# Mutating an antibody Fv against a Bacillota spore coat protein

Target, a spore coat protein from Bacillota: MQFTQKEKMYLQDALGQERLCVTKYTNFANQVRDPEVSTLLRNIANREQQHVDTIVNLFQQAGLQVPQQ

Starting Fv, numbered sequentially along each chain (H: heavy, L: light; target residues carry no prefix): VH: QVQLVQSGGGVVQPRRSLRLSCAASGFTRNSAGMHWVRQAPGKGLEWVAVIFLKSGQTYYADSVKGRFTVSRDNSKNTLYLQMNSLRAEDTSVYYCARGVFELLSDGGGYYFIDTWGQGTLVTVSS VL: QPVLTQPPSASGSPGQRVTISCSGSSSNIGVNNVNWYQQLPGTAPKLLIYSDNNRPSGVPDRFSGSKSGTSASLAISGLQSEDEAVYYCAARPLSQPFAWVFGGGTKLTVL

Folding the sequences together gives this model.
């Protein structure tokens, strides 16, 4: 699996956005009083973490260093 | 089937070094990383380090950072843990373990440890 | 101190159902999926449950996992003498996303 330089830039940007979403939804879930809403926000954060795992795997399978946060 | 066969343990004095080996076979397309996890006698499991198979990227627990180095010899399918400046608290059974990436049913990805070697005891004793 | 908290022991008679709890935080179980590992006496850990509730091939369906909030649970139904082992929960922490944190382990005794 190989990527062009432009494709690497897109994946790096996507990874940064997904990591930010994981953090933001986790923080939102911690601040919300309603336990049902907090649970929904944790589920969203978990799904974003699964996107992170997928993008990280694309870097790893291509033999690329995973960008730092 | 993935098989992980370990060697290289023993008794060693504090501040000395030891290298552990983990011979791997049967990796699959979804094999992504190799981990070291240790277990002090009578205690629980503690993650130590990982190396990713294709990138060679490594990460370490804070307790071992700067003292331990994980590496891999692709020609022999062998994972190594070089342990320097050993301390009594490093006494443990050391396991190597495979990390895999799988797609979940909803299309999301999940990276996890699935297969473990038999373990190798390291005793740091004066 | 283990990052994930498990009861140190559990017990049950053959045929009974036992649950083992695992308590974490928003920065591990609350955002990441949970694995369970079985360690039989004198052996290496073995994957029992991955991604909260999935059984790998060869694991009996009497083992099941669940997650709610920042906690996870392993259930063992139809308890058998061979289930006597130490059970560990595990998850990846946000602070070190390639690392794993483990529970302290629960020693299950079959009476």
């Amino acid at each position: 699996m190989q990527f062009t330089q432009k494709e690497k830039m897109y994946l790096q940007d996507a990874l940064g956005q997904e990591r930010l979403c994981v953090t933001k939804y986790t923080n939102f879930a911690n601040q919300v009083r309603d336990p049902e809403v907090s649970t929904l926000l944790r589920n969203i954060a978990n799904r974003e973490q699964q996107h992170v795992d997928t993008i990280v795997n694309l870097f790893q399978q291509a033999g690329l260093q995973v960008p730092q946060q | 089937q993935v098989q992980l066969v370990q060697s290289g343990g023993g008794v060693v004095q504090p501040r000395r070094s030891l290298r552990l080996s983990c011979a791997a076979s049967g990796f699959t397309r979804n094999s992504a990383g190799m981990h070291w996890v240790r277990q002090a006698p009578g205690k629980g499991l503690e993650w130590v380090a990982v190396i990713f198979l294709k990138s060679g990227q490594t990460y370490y627990a804070d307790s071992v950072k700067g003292r331990f180095t994980v590496s891999r010899d692709n020609s022999k399918n062998t994972l190594y843990l070089q342990m320097n400046s050993l301390r009594a608290e490093d006494t443990s059974v050391y396991y190597c373990a495979r990390g895999v990436f799988e797609l979940l049913s909803d299309g999301g990805g999940y990276y996890f440890i699935d297969t473990w070697g038999q373990g190798t005891l390291v005793t740091v004793s004066s | 101190q283990p990052v994930l908290t498990q009861p140190p022991s559990a017990s049950g008679s053959p045929g009974q159902r036992v649950t083992i709890s695992c308590s974490g935080s928003s920065s591990n179980i609350g955002v990441n999926n949970v694995n369970w590992y079985q360690q039989l006496p004198g052996t290496a850990p073995k994957l029992l449950i991955y991604s909260d509730n999935n059984r790998p091939s060869g694991v009996p369906d009497r083992f099941s996992g669940s997650k709610s909030g920042t906690s996870a649970s392993l259930a063992i139904s139809g308890l058998q003498s061979e289930d006597e082992a130490v059970y560990y929960c595990a998850a990846r922490p946000l602070s070190q996303p390639f690392a794993w944190v483990f529970g302290g382990g629960t020693k299950l005794t079959v009476l």

All structures and outcomes here were predicted computationally, and none was measured.

## Step 1: H:Y59R and H:F101M

Introduced into the starting design, the first baseline, H:Y59R and H:F101M produced a predicted loss in binding. In CDR-H3, H:F101 had rested against D53, T54 and N57 on a target helix, whereas methionine reached only D53 and N57. In CDR-H2, H:Y59 had grazed V66, and arginine merely grazed Q68 instead. A flexible chain may have covered the helix less well than a flat ring, though either mutation could have been responsible. Neither was kept.

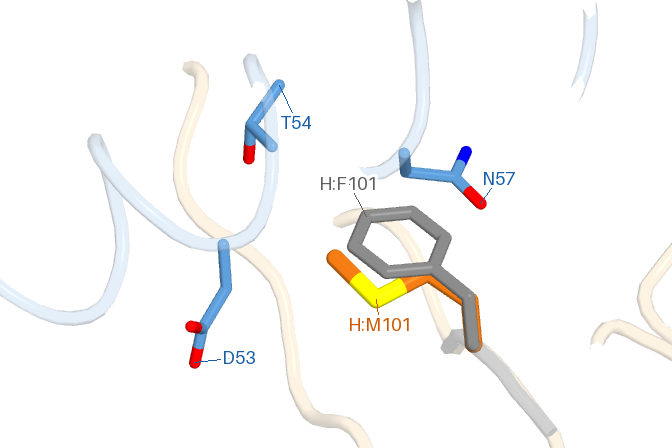
H:F101M beside D53, T54 and N57, with the old side chain in gray, the new one in orange and target residues in blue. The close-ups each come from a single predicted structure, whose polar contacts are dashed; only those that persist from model to model count as bonds in the text.

## Step 2: L:Q96R

The binder with L:Q96R was expected to bind about as avidly as the baseline. Neither glutamine nor arginine made lasting contact with the target from this CDR-L3 position, so the added charge apparently had no partner. L:Q96 stayed.

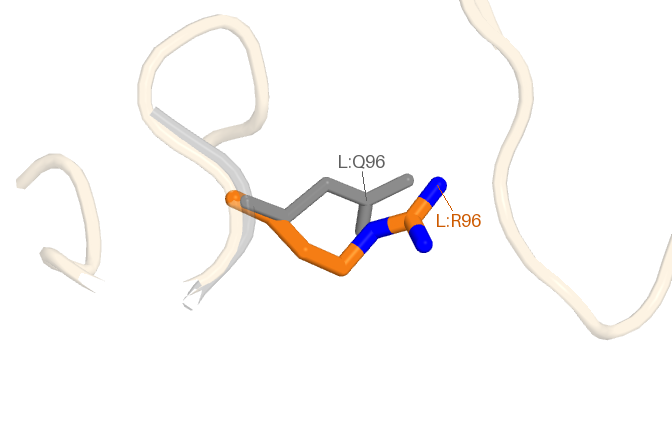
L:Q96R, with no target residue near enough to be drawn.

## Step 3: H:F101W

In this model, H:F101W appeared to leave the binder much worse at binding. Tryptophan kept D53 and N57, reached V56 and formed a hydrogen bond with N57, but lost phenylalanine's contact with T54. Methionine had also lost T54, suggesting that a close fit there mattered more than extra bulk or hydrogen bonding. H:F101 was retained.

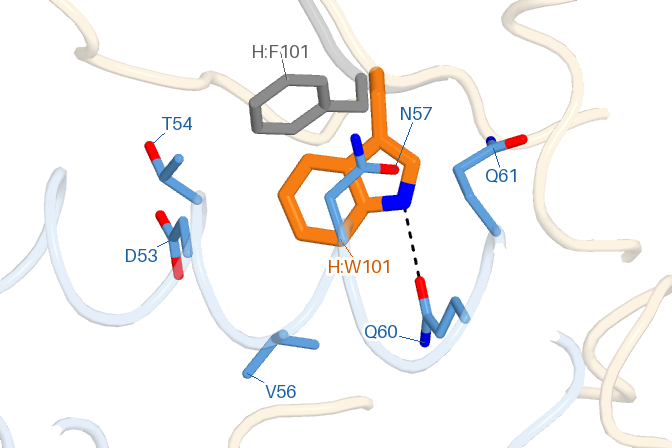
H:F101W among D53, T54, V56, N57, Q60 and Q61.

## Step 4: H:S31Q and L:G30Q

Owing to H:S31Q and L:G30Q together, the modelled complex weakened greatly. Position H:31 in CDR-H1 only brushed Q61 with either side chain. In CDR-L1, glutamine turned the faint contact of L:G30 with R42 into a hydrogen bond. These contacts did not explain the loss, although the loop may have needed glycine's backbone freedom. Both mutations were dropped.

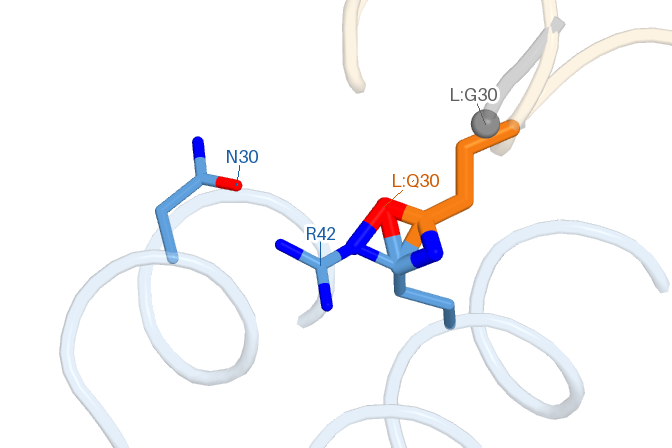
L:G30Q near N30 and R42.

## Step 5: H:F101Y and L:N32D

The binder bearing H:F101Y and L:N32D was predicted to engage the target far less tightly than the baseline. It could not be placed reliably, so its contacts were unknown. Tyrosine added a hydroxyl to the ring that had covered D53, T54 and N57, while aspartate put a charge where L:N32, in CDR-L1, had leaned on Q49. Either polar group might have been costly to shield from water. The baseline stood.

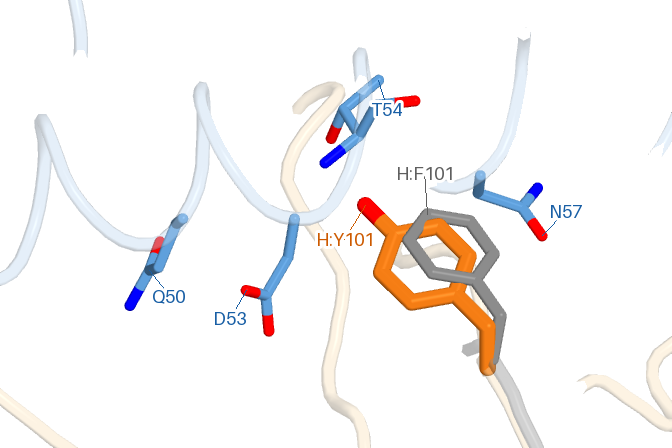
H:F101Y laid onto the earlier design's pose, with Q50, D53, T54 and N57.

## Step 6: H:S55R and L:S26P

Swapped into the baseline, H:S55R and L:S26P severely impaired predicted binding. H:S55 in CDR-H2 had touched G63 and hydrogen-bonded to Q60 and, through its backbone, to Q65. L:S26 in CDR-L1 had hydrogen-bonded to N30.

The variant docked differently, with H:R55 forming salt bridges to D34 and E36 and the L:P26 backbone bonding to Q50. Those pairings evidently did not make up for the original arrangement, and both mutations were discarded.

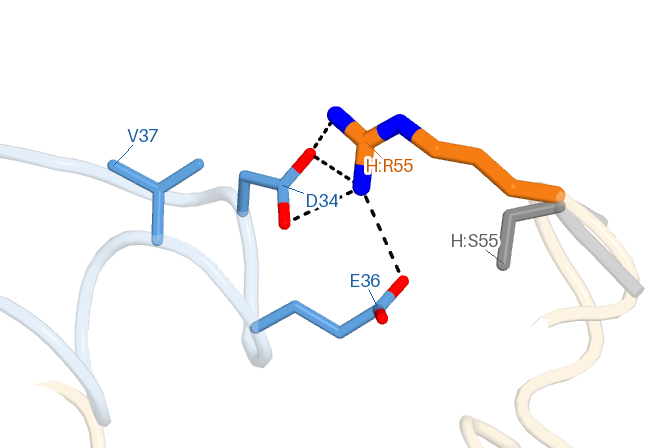
H:S55R near D34, E36 and V37, with the old binder laid onto the new pose.

## Step 7: H:S55N

Introduced into the baseline, H:S55N produced a gain in predicted binding. Asparagine gave up serine's hydrogen bonds to Q60 and Q65, but nestled against Q60, G63 and L64 and bonded to the L64 backbone. Here the target's helix gives way to a loop, where backbone groups tend to be available, and a short amide plausibly had the right reach to pair with one. This design became the baseline.

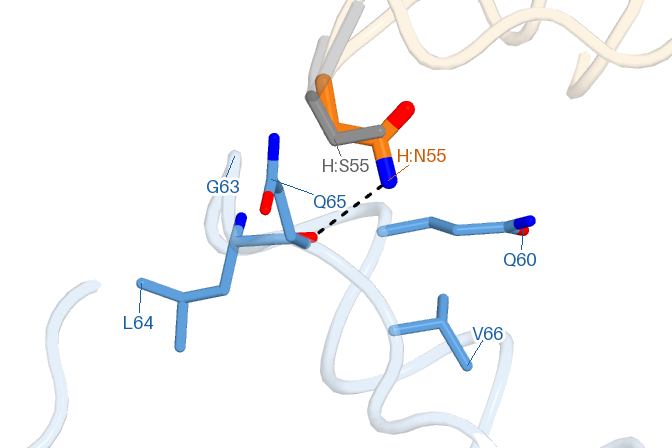
H:S55N with Q60, G63, L64, Q65 and V66.

## Step 8: L:G30D

The binder with L:G30D was expected to bind far less avidly than the baseline. Aspartate formed a salt bridge with R42, which glycine had only skimmed, while the hydrogen bond from L:S26 to N30 disappeared. Both glutamine and aspartate had now reached R42 in poorer designs. Since this mutation came alone, it strengthened the inference that the loop's shape depended on glycine. L:G30 stayed.

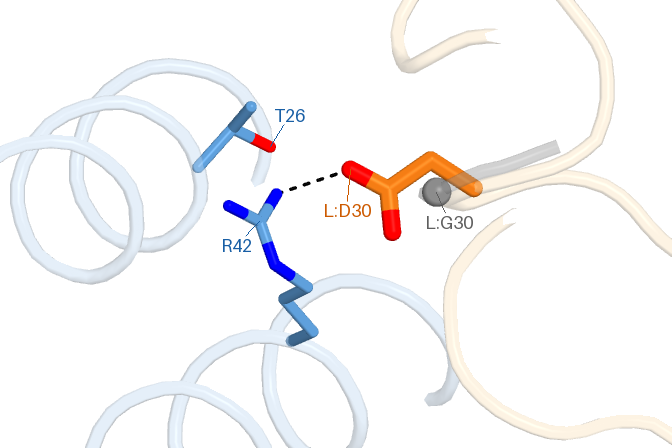
L:G30D near T26 and R42.

## Step 9: H:G109H

In this model, H:G109H appeared to make the binder far worse at binding. The backbone of H:G109 in CDR-H3 had hydrogen-bonded to the Q50 backbone and to T54. With histidine the pose changed, and the residue bonded instead to the N30 backbone and, through its own backbone, to R42. The original close approach probably left no room for a bulky side chain. Glycine was kept.

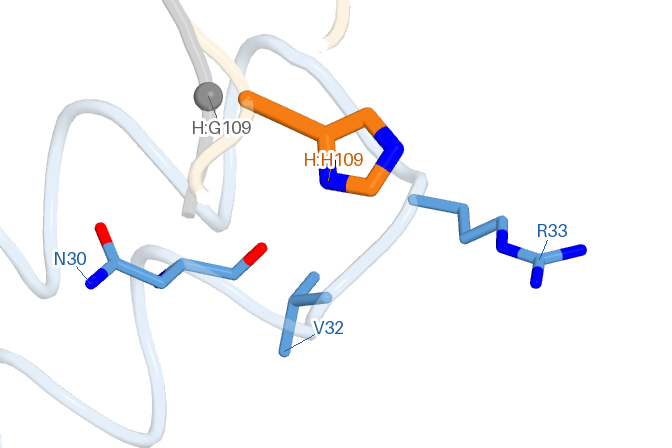
H:G109H near N30, V32 and R33, with the old binder laid onto the new pose.

## Step 10: L:R92P

Owing to L:R92P, the predicted complex weakened sharply. L:R92 in CDR-L3 had formed a salt bridge with D53, whereas proline made no persistent contact and the binder moved to another pose. The charge pair may have anchored the light chain, though proline could also have distorted the loop. The mutation was rejected.

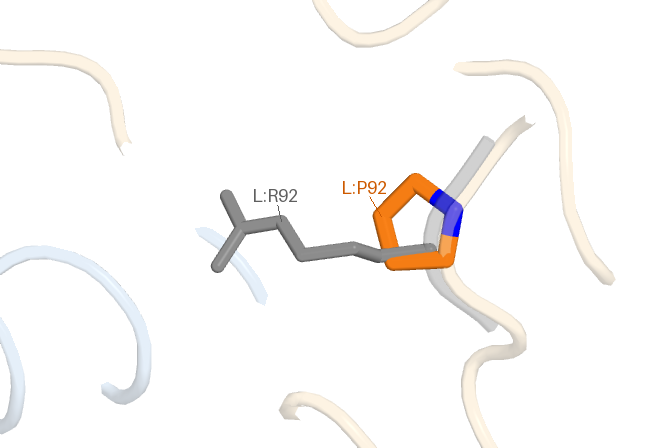
L:R92P, with the old binder laid onto the new pose and no target residue close enough to draw.

## Step 11: H:N55G and H:G109R

The binder bearing H:N55G and H:G109R engaged the target much less tightly than the baseline in the prediction. It again docked differently. H:G55 held none of asparagine's contacts with Q60, G63 and L64. H:R109 left Q50 and T54, bonded to R42 through its backbone and lay against R33, bringing like charges together. This fitted a need for glycine at H:109, although the loss of asparagine could have contributed. Neither mutation was kept.

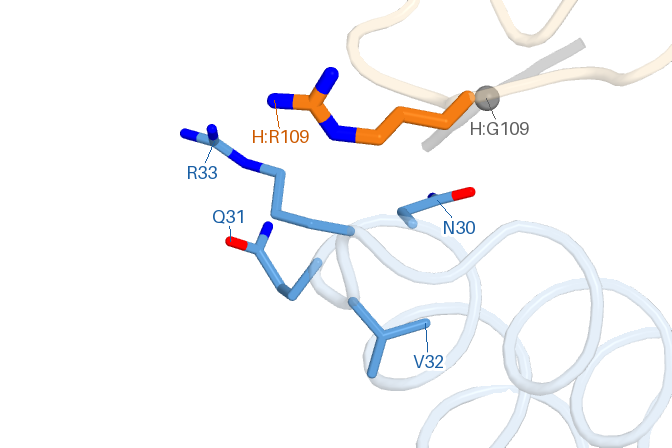
H:G109R near N30, Q31, V32 and R33, with the old binder laid onto the new pose.

## Step 12: H:N55S and L:N32G

Swapped into the baseline, H:N55S and L:N32G greatly impaired modelled binding. The restored serine touched only G63, without the bond to the L64 backbone. L:G32 lost asparagine's contact with Q49 and only brushed N46. Both chains thus gave up some of their hold, and the baseline was unchanged.

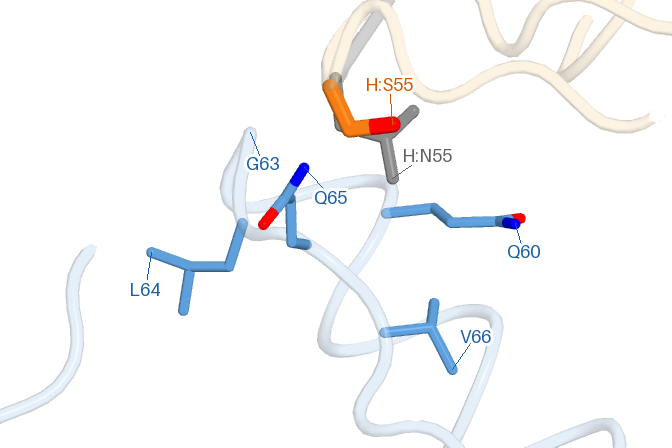
H:N55S from step 12, with Q60, G63, L64, Q65 and V66.

## Step 13: H:N55S and L:N32F

Introduced into the baseline, H:N55S and L:N32F produced essentially no net change in predicted binding. H:S55 lay against Q60 and G63 and hydrogen-bonded to Q60, but no longer reached L64. L:F32 kept the contact with Q49. Elsewhere, H:Q57 bonded to Q60, the framework residue L:T70 met R42, L:V31 shifted from A45 to Q49, and L:S26 released N30.

This variant differed from that of step 12 only at L:32, so phenylalanine clearly outperformed glycine there. Its broad face against Q49 probably offset the return to serine. The baseline nevertheless stayed in place.

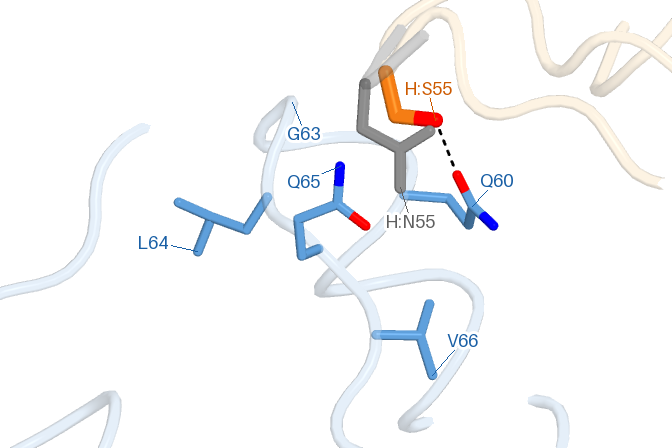
H:N55S from step 13, with Q60, G63, L64, Q65 and V66.

## Step 14: H:F101Y and L:N33D

The binder with H:F101Y and L:N33D was expected to bind much less avidly than the baseline. No dependable pose emerged. Previously, H:F101 had covered D53, T54 and N57, and L:N33 in CDR-L1 had hydrogen-bonded to N46. Unlike asparagine, aspartate's charged side chain cannot donate such a bond. Tyrosine was common to this step and step 5, making it suspect, but it was never tried alone. Both mutations were dropped.

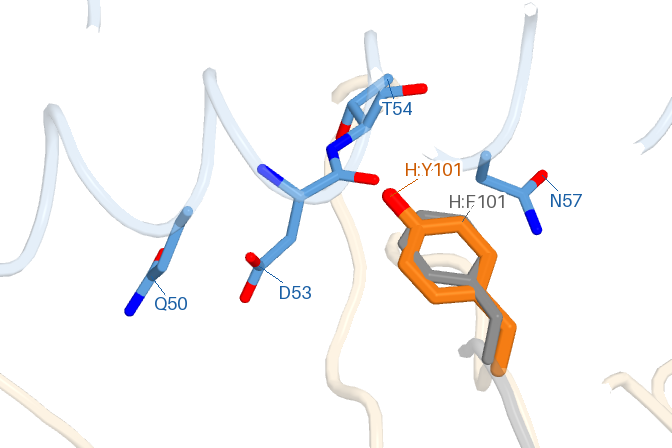
H:F101Y laid onto the earlier design's pose, beside Q50, D53, T54 and N57.

## Step 15: H:K54A and H:Q57E

In this model, H:K54A and H:Q57E appeared to leave the binder far worse at binding. Its placement was too uncertain to assign contacts. In the baseline's CDR-H2, H:K54 had lain along Q61, while H:Q57 had touched Q65 and bonded to the V66 backbone. Alanine lacked lysine's reach, and glutamate could not donate a hydrogen bond to a backbone carbonyl. Either might have loosened this end of the interface, and neither was kept.

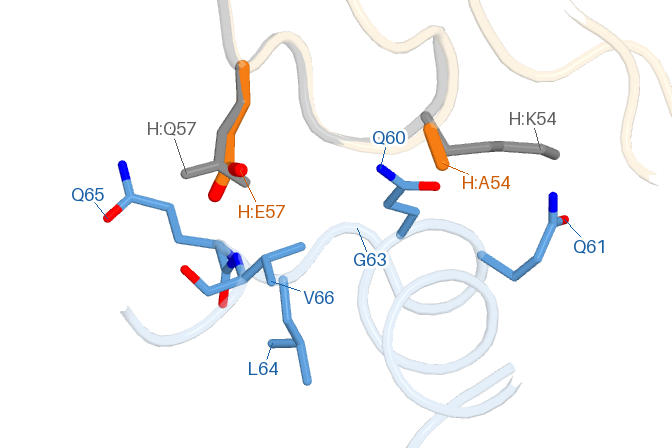
H:K54A and H:Q57E laid onto the earlier design's pose, with Q60, Q61 and G63 through V66.

## Step 16: H:L53P and L:N32F

Owing to H:L53P and L:N32F together, the predicted complex strengthened. Position H:53 in CDR-H2 had no stable target contact as leucine or proline, yet the neighbouring H:N55 backbone and H:Q57 both gained hydrogen bonds to Q65. L:F32 took over from asparagine against Q49, and H:Y111 settled against D53. As in step 13, the contacts of L:S26 with N30 and of L:V31 with A45 were lost.

Proline may have stiffened CDR-H2 in a useful shape. However, step 13 had already hinted at a benefit from phenylalanine, so proline's share remained uncertain. Both mutations entered the baseline.

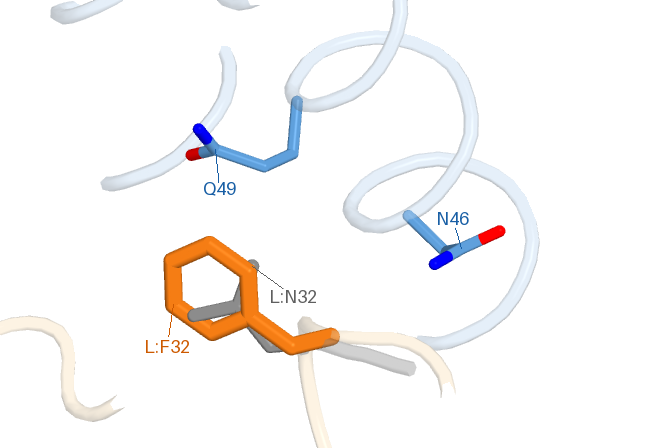
L:N32F beside N46 and Q49.

## Step 17: L:F32L and L:P97L

The binder bearing L:F32L and L:P97L was predicted to engage the target far less tightly than the baseline. L:L32 still met Q49, as did L:L97 in CDR-L3, where proline had made no lasting contact. However, L:V31 slipped from Q49 back to A45, and H:N55 lost its contact with Q60 and its backbone bond to Q65. Removing the aromatic ring or the loop-restraining proline may have shifted the whole fit. Both mutations were rejected.

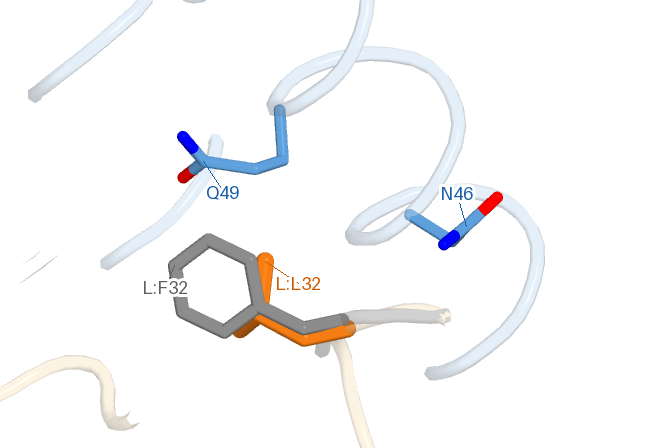
L:F32L beside N46 and Q49.

## The final design

The best design came from step 16 and carried H:L53P, H:S55N and L:N32F. It was predicted to bind far better than the start, with a confidently modelled interface.

Final sequence: VH: QVQLVQSGGGVVQPRRSLRLSCAASGFTRNSAGMHWVRQAPGKGLEWVAVIFPKNGQTYYADSVKGRFTVSRDNSKNTLYLQMNSLRAEDTSVYYCARGVFELLSDGGGYYFIDTWGQGTLVTVSS VL: QPVLTQPPSASGSPGQRVTISCSGSSSNIGVFNVNWYQQLPGTAPKLLIYSDNNRPSGVPDRFSGSKSGTSASLAISGLQSEDEAVYYCAARPLSQPFAWVFGGGTKLTVL

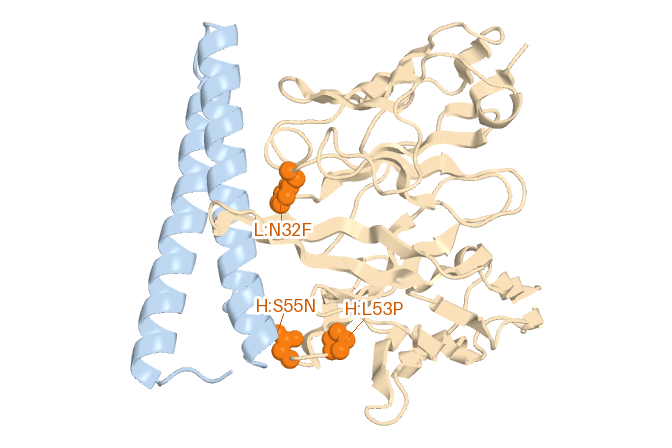
The final complex, with the target in pale blue, the binder in pale orange and the side chains that differ from the start as orange spheres.

## What this target wanted from a binder

The predictions favored a binder lying along the target helix from R42 to Q61 and continuing onto the loop through V66. At the centre, they preferred phenylalanine at H:101 against D53, T54 and N57, glycine at H:109 for backbone bonding to Q50 and T54, and arginine at L:92 opposite D53. The salt bridge from H:D106 to R47 and the contacts of H:F52 with Q60 and L:F98 with V56 were also present in the final design, but went untested.

At the loop end, the favored design offered neutral amides, H:N55 and H:Q57, to the backbone of L64 and V66, with H:K54 along Q61 and proline at H:53 behind them. Toward the other end, it set an aromatic ring at L:32 against Q49, paired L:N33 with N46 and kept glycine at L:30.

The predictions disfavored replacing H:F101, L:R92 or the glycines at L:30 and H:109. Designs with acids in place of the interface amides also fared badly, though always alongside another mutation. A new hydrogen bond or salt bridge did not by itself signal stronger predicted binding, and the gains came with the original pose preserved.